A tyrosine on a surface loop, flanked by a glutamine, a glutamate and a histidine, marks this site on the molybdopterin synthase sulfur carrier subunit. The binder is an antibody Fv, numbered sequentially along each chain. All structures and binding effects here come from computation rather than measurement.

Target: MTNSSSITVLYFAQVAELVGTRQENWPLSAELSVADWVESLVARYPQLAPLQRRLKIAVNQEYAHKQTLIRVGDEVAVFEPVTGG

Starting design: VH: EVQLVQSGAEVKKPGASVKVSCKASGYNITIYWTHWVRQAPGQGLEWIGGILIKRGRIKYRQKFQGRVTMTADTSTSTVYMELSSLRSEDTAVYYCARLDRTYIGGYIINVLAVWGQGTLVTVSS VL: DVQVTQSPSSLSASVGDRVTITCRSSQSIDYYGGDNAASWYLHKPGKAPQLLIYEASNRYSGVPDRFSGSGSGTDFTLTISSLQPEDFATYYCMQQLIDEYTFGQGTKVEIK

The predicted pose of the binder on its target:
Amino acid sequence: MTNSSSITVLYFAQVAELVGTRQENWPLSAELSVADWVESLVARYPQLAPLQRRLKIAVNQEYAHKQTLIRVGDEVAVFEPVTGG
Amino acid sequence: EVQLVQSGAEVKKPGASVKVSCKASGYNITIYWTHWVRQAPGQGLEWIGGILIKRGRIKYRQKFQGRVTMTADTSTSTVYMELSSLRSEDTAVYYCARLDRTYIGGYIINVLAVWGQGTLVTVSS
Amino acid sequence: DVQVTQSPSSLSASVGDRVTITCRSSQSIDYYGGDNAASWYLHKPGKAPQLLIYEASNRYSGVPDRFSGSGSGTDFTLTISSLQPEDFATYYCMQQLIDEYTFGQGTKVEIK
Repeated sequence: MTNSSSITVLYFAQVAELVGTRQENWPLSAELSVADWVESLVARYPQLAPLQRRLKIAVNQEYAHKQTLIRVGDEVAVFEPVTGG
Repeated sequence: EVQLVQSGAEVKKPGASVKVSCKASGYNITIYWTHWVRQAPGQGLEWIGGILIKRGRIKYRQKFQGRVTMTADTSTSTVYMELSSLRSEDTAVYYCARLDRTYIGGYIINVLAVWGQGTLVTVSS
Repeated sequence: DVQVTQSPSSLSASVGDRVTITCRSSQSIDYYGGDNAASWYLHKPGKAPQLLIYEASNRYSGVPDRFSGSGSGTDFTLTISSLQPEDFATYYCMQQLIDEYTFGQGTKVEIK
């Protein structure tokens, strides 16, 4: 019955296929920026590296920029690149 | 069906407070942002702030910081916006709206698709 | 401080006219993986705003095909290919700024 410090990560479309799941709990002990978190994501799933610069990230249902903070209990969504962008 | 129904019109004096309610039906209010937007006479739409209950997140546009409070009562599926220290320029129609969370094509979309009917707040002497 | 500016502020048009409205942000927001995209709303007095276009170019469910959107980066456009009587209204673009939502000042489309 341990509720460890974590965030909920949602993966969509090609990202979900590359990761191998549509959802996971991701341990998080302290807040960090989206940019730093994405580095950790690609470190865990190296197959995402070709997409890394084109991933879209949402935190709590809002699109995020590089300095957006991710906090314990947040929902983080990872989307495939938008066409042309 | 998904609906937002707001409380009725209010007439207030300068310096008073107003609390507008927004009752949701057809969905779980805790997992969607509820945002508030107003339109003063002769003015455009102006975003005030929003609340996401499940994640404990509240945001206010900077100009309203210190005068606005957003709360919710999950047992009645109702979100509230209270604006204090009212001025004549706070006369406006106030809308609540749900931020749509759609996964069509694998995207989360930042749009306000579901709106309440609006609440006229008149601030006059 | 990112501003969202619509052009024109108002216009007069007749039923059947092609109408074009532009929306510009003063700078591009550095969202992870891309540019911010605009959404478009229609607003009539006494009614709630109605979503027309999301993510720059996608029509919302039930929106007639005479409405179309385009653009990227800082410049976005709403086009009404053949204006109908019910289309006389004020149109707003909206963009997400970091932790806030920002509407353009609006474009009032009036009967000529």

The tyrosine is target Y63, and both antibody chains meet its loop. Binder residues carry VH or VL throughout; unprefixed residues are the target's.

## Candidate 1

VL D30->P, VL I98->M and VL Y101->L come together. The aspartate grazes H65, the isoleucine rests against it, and the tyrosine hydrogen-bonds to E62. The candidate ranks far worse than the start. No reliable pose emerges, so contacts cannot identify the cause.

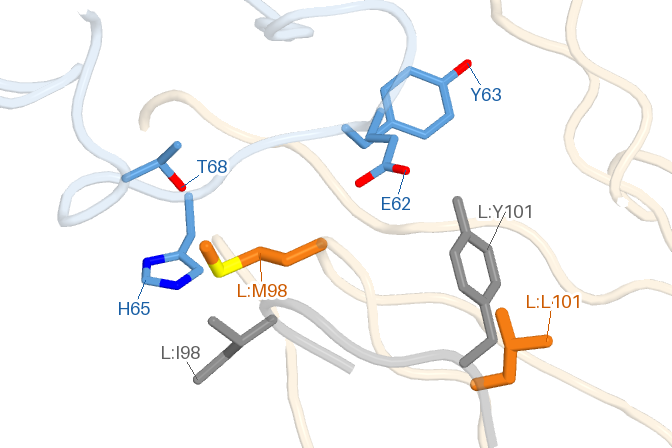
VL I98->M and VL Y101->L near E62, Y63, H65 and T68, with old side chains gray, new ones orange and target residues blue. Only one of the repeated predictions is pictured each time, with dashes for its possible hydrogen bonds; a bond that most other predictions lack is treated as absent in the text.

## Candidate 2

VL Y31->E, VL Y32->F and VL Y101->R replace tyrosines that respectively cover Y63 and A64, nestle among V34, V38 and I57, and bond to E62. The ranking hardly moves. The glutamate only brushes R53, the phenylalanine keeps the hydrophobic patch, and the arginine pairs with E62. Gains and losses may cancel.

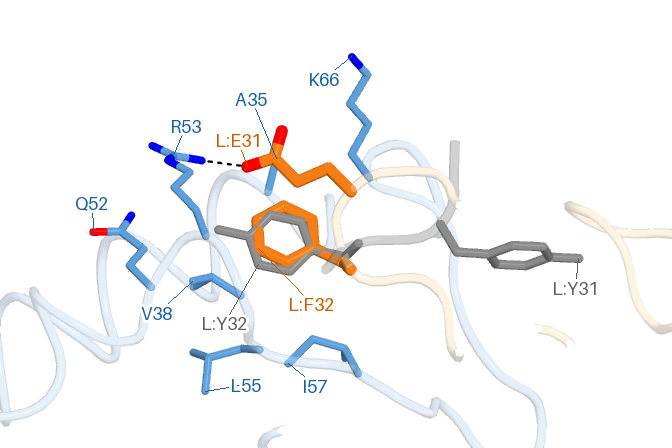
VL Y32->F and VL Y31->E with A35, V38, R53, I57 and K66.

## Candidate 3

Next are VH I31->D, VH R101->F and VL D35->N. The isoleucine's backbone bonds to Q61, the arginine lies against Q61 and salt-bridges E75, and the aspartate skims K56. This ranks better and becomes the running best. The backbone bond survives, the phenylalanine still covers Q61, and VH L99 reaches E62. The arginine's bridge appears dispensable, though no single edit can be credited.

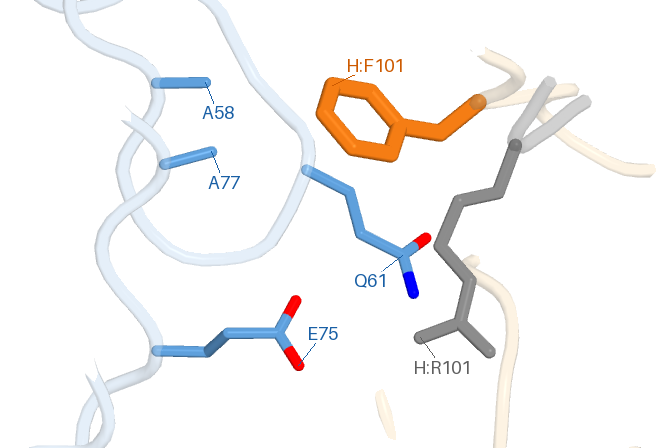
VH R101->F beside A58, Q61, E75 and A77.

## Candidate 4

VL D30->L changes a residue at the fringe of H65 and K66. The edit is predicted to boost binding and is carried forward. The leucine's backbone hydrogen-bonds to H65, and VL N35 settles against K56. Since the bond uses the main chain, a small loop adjustment seems likelier than a need for leucine itself.

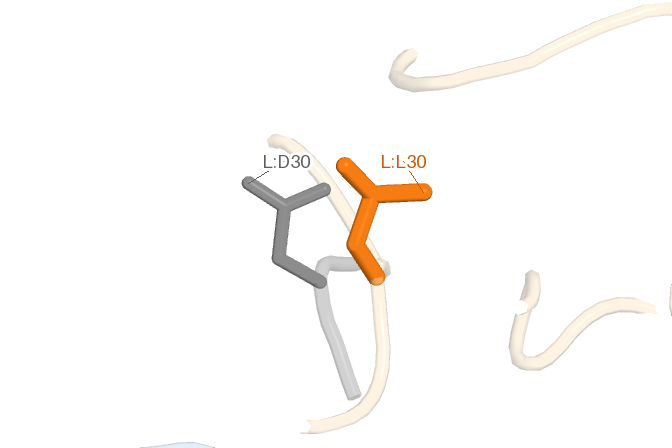
VL D30->L, with no target residue close enough to draw.

## Candidate 5

VH L52->F, VH F101->L and VH G105->S alter a leucine against N60 and Q61, a ring on Q61 and a glycine with no lasting contact. The result is level with the running best, which stays. Both hydrophobic replacements keep their partners and the serine finds none, suggesting some latitude in how Q61 is covered.

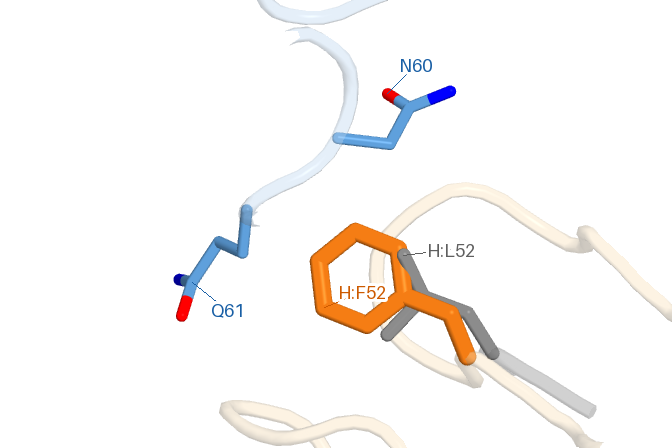
VH L52->F next to N60 and Q61.

## Candidate 6

This combines VH Y32->W, VH G106->A and VL L30->E. The tyrosine grazes Q61, the glycine skirts F79, E80 and V82, and the leucine has its backbone bond to H65. Predicted binding is essentially unchanged, and nothing is kept. The alanine meets E80 and salt bridges form elsewhere, perhaps offsetting loss of the H65 bond.

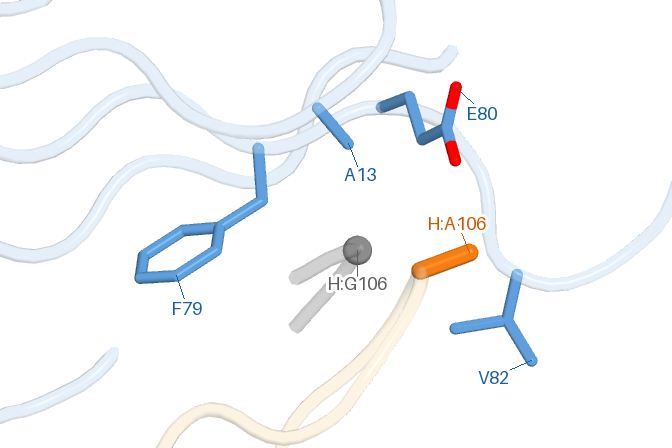
VH G106->A with A13, F79, E80 and V82.

## Candidate 7

VH G106->V revisits that glycine, while VH Y107->F removes the hydroxyl from a ring resting on V82. The pair ties with the running best and is set aside. Valine reaches E80 and phenylalanine stays on V82, so extra packing at this edge seems to buy little.

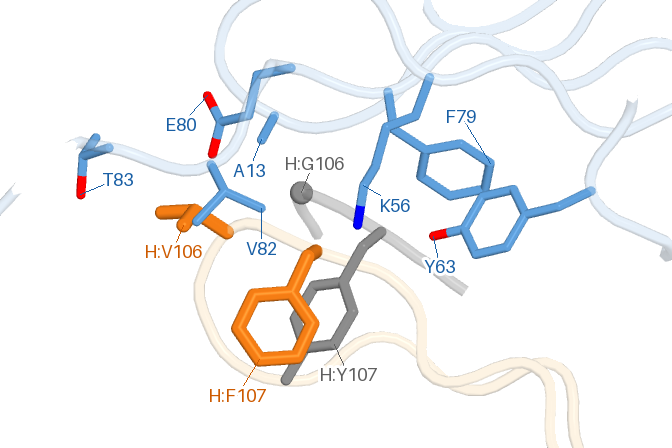
VH G106->V and VH Y107->F near F79, E80 and V82.

## Candidate 8

VL Y31->W enlarges a ring lying across Y63, A64 and H65, and VL A37->S changes an alanine just touching H65. The candidate ranks worse. Tryptophan keeps the same partners, but VH L99 leaves E62 and VH N110 loses its bond to the Q61 backbone. The larger ring may shift how the Fv sits, although the serine could contribute.

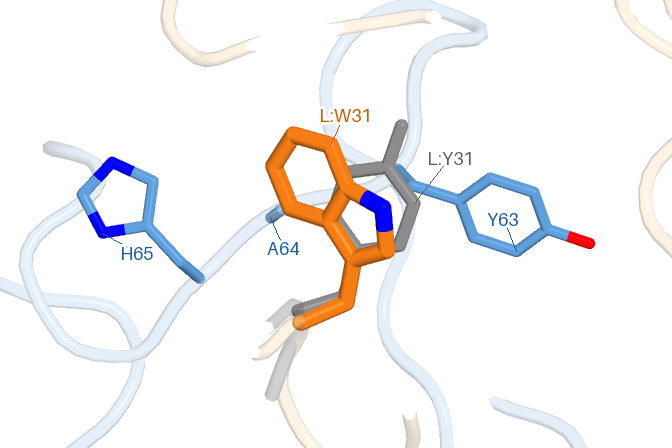
VL Y31->W against Y63, A64 and H65.

## Candidate 9

VH N110->W replaces the asparagine that bonds to the Q61 backbone and leans on Y63. This is predicted to diminish binding. The indole spreads over A58, Q61, Y63 and F79 with the bond retained, yet VH F101 comes off Q61 and VH Y103 off F79. Its bulk probably crowds its neighbours.

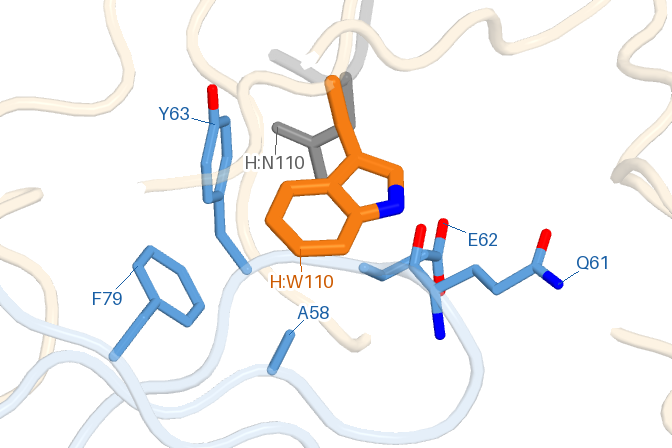
VH N110->W among A58, Q61, E62, Y63 and F79.

## Candidate 10

VH Y107->V shortens the side chain on V82, and VH N110->I replaces the same asparagine beside Q61 and Y63. Together they rank better, giving a new running best. Isoleucine lies along Q61, E62 and Y63, while valine scarcely reaches V82. VH I108 gains F12 but loses its backbone bond to Y63. A compact branched side chain plausibly fits the central loop well, though the edits are not separated.

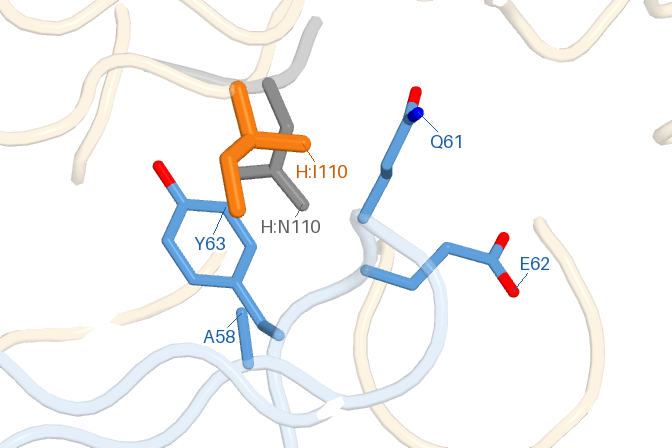
VH N110->I with A58, Q61, E62 and Y63.

## Candidate 11

VL L30->Q edits a leucine that by now makes no persistent contact. The ranking holds steady, and leucine stays. Glutamine also finds no partner, which probably explains the indifference.

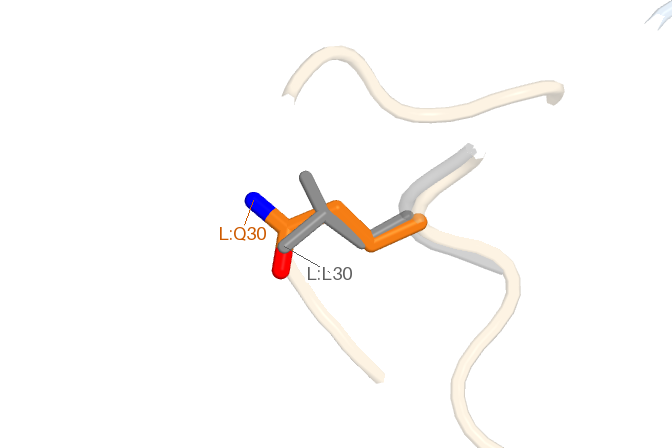
VL L30->Q, with no target residue within drawing range.

## Candidate 12

VH R55->Y and VH L99->M change an arginine that lies against N60 and salt-bridges E75, and a leucine resting on E62. Predicted binding diminishes. The tyrosine offers E75 a neutral hydrogen bond, and the methionine leaves E62, merely brushing Q61. Either the lost charge pair or the lost packing could be responsible.

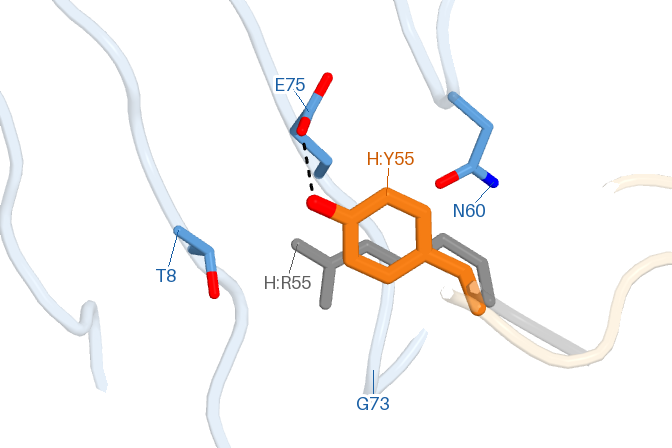
VH R55->Y near T8, N60, G73 and E75.

## Candidate 13

VL N35->D restores the starting residue where asparagine skims K56. It ranks about the same and is not adopted. The aspartate does form a salt bridge with K56, but such pairs often barely repay the cost of shedding water, which may apply here.

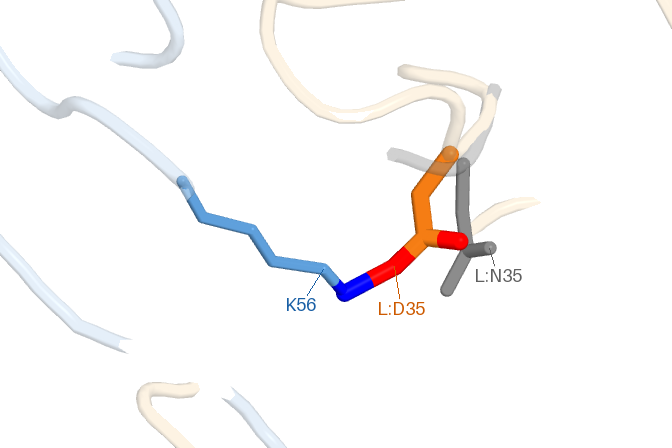
VL N35->D beside K56.

## Candidate 14

The edits are VH L99->T, VH Y103->L and VL N35->Q, at residues that respectively press on E62, rest on F12 and graze K56. The combination ranks far worse. Threonine no longer covers E62 and leucine loses steady contact altogether, although glutamine meets K56 and Y63. The lost VH packing is a likely cause, with each edit's share unknown.

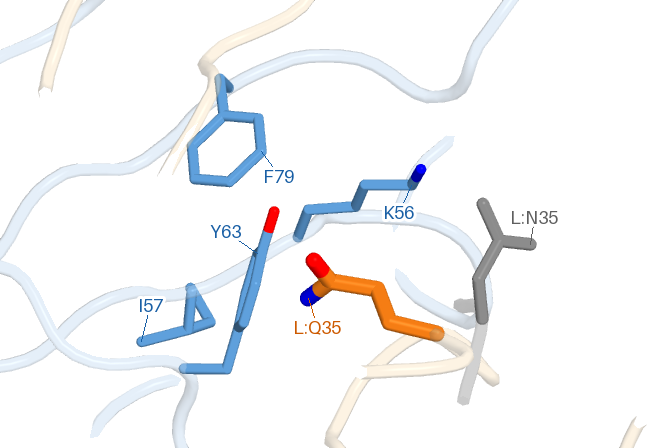
VL N35->Q with K56, I57, Y63 and F79.

## Candidate 15

VH I110->Y changes the isoleucine along Q61, E62 and Y63, and VL Y32->F the ring in the V34, V38 and I57 patch. They are predicted to diminish binding sharply. The phenylalanine keeps most of its contacts. The new tyrosine extends to A58, while VH L99 loses E62 and VH F101 loses Q61. This resembles candidate 9 and points to crowding at VH 110, without clearing the VL edit.

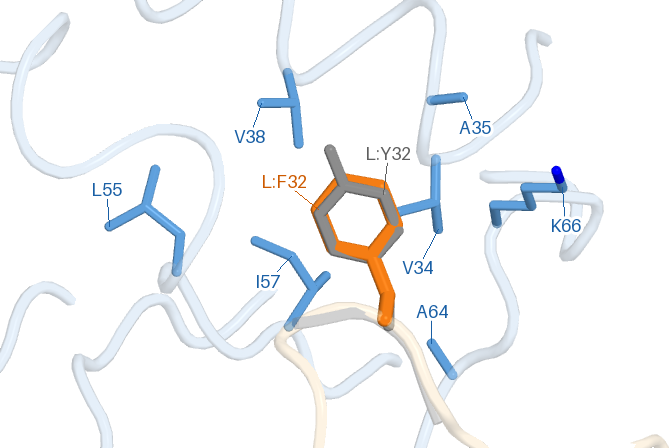
VL Y32->F among V34, A35, V38, I57, A64 and K66.

## Candidate 16

VH V107->S swaps a valine in glancing contact with V82 for a small polar residue. There is no appreciable change in rank, so valine remains. Serine sits against V82, suggesting that this position asks little of its side chain.

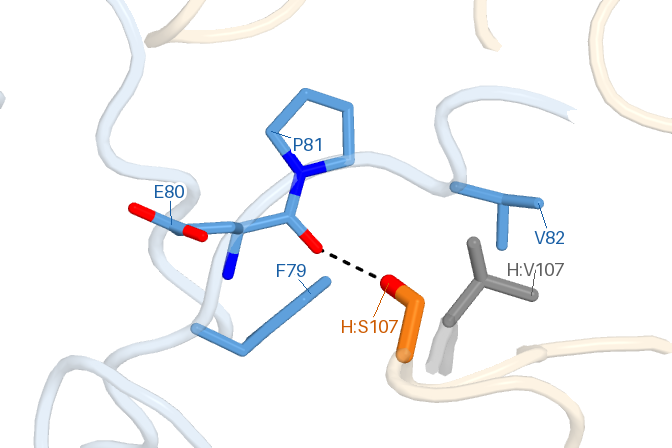
VH V107->S near F79, E80, P81 and V82.

## What the target wants

The overall best is candidate 10, which ranks far better than the start and has a confidently predicted interface. It carries VH I31->D, VH R101->F, VH Y107->V, VH N110->I, VL D30->L and VL D35->N.

Final design: VH: EVQLVQSGAEVKKPGASVKVSCKASGYNITDYWTHWVRQAPGQGLEWIGGILIKRGRIKYRQKFQGRVTMTADTSTSTVYMELSSLRSEDTAVYYCARLDFTYIGGVIIIVLAVWGQGTLVTVSS VL: DVQVTQSPSSLSASVGDRVTITCRSSQSILYYGGNNAASWYLHKPGKAPQLLIYEASNRYSGVPDRFSGSGSGTDFTLTISSLQPEDFATYYCMQQLIDEYTFGQGTKVEIK

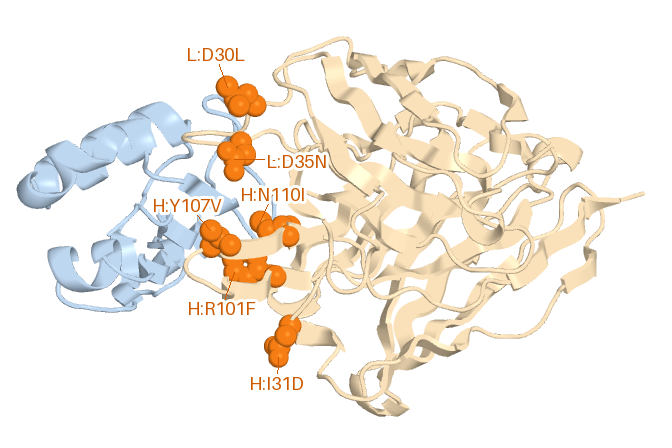
The whole final complex, with the target pale blue, the binder pale orange and side chains that differ from the start as orange spheres.

The predictions favor snug, uncrowded packing around Q61, E62 and Y63: isoleucine at VH 110, leucine at VH 99, and phenylalanine or leucine at VH 101. VH W33, VL Y31 and VL Y101 also hold this loop. On its flanks, VH Y103 and VH I108 cover the F12 and F79 surface, while an aromatic at VL 32 fills the V34, V38 and I57 patch.

The target's acids are met by basic side chains in the model, with VH K54 and VH R55 at E75, VH R57 at D74 and VH K59 at E62, though only VH R55 is tested. VL 30 and VH 105 to 107 appear tolerant of several side chains, and an extra salt bridge to K56 brings no evident gain.

The predictions argue most clearly against large aromatics at VH 110. With less certainty, because the edits come in groups, they also disfavor tryptophan at VL 31, replacing VH R55, VH L99 or VH Y103, and combining proline at VL 30 with changes to VL I98 and VL Y101. A side chain that touches more of this target seems to help only if its neighbours can still fit.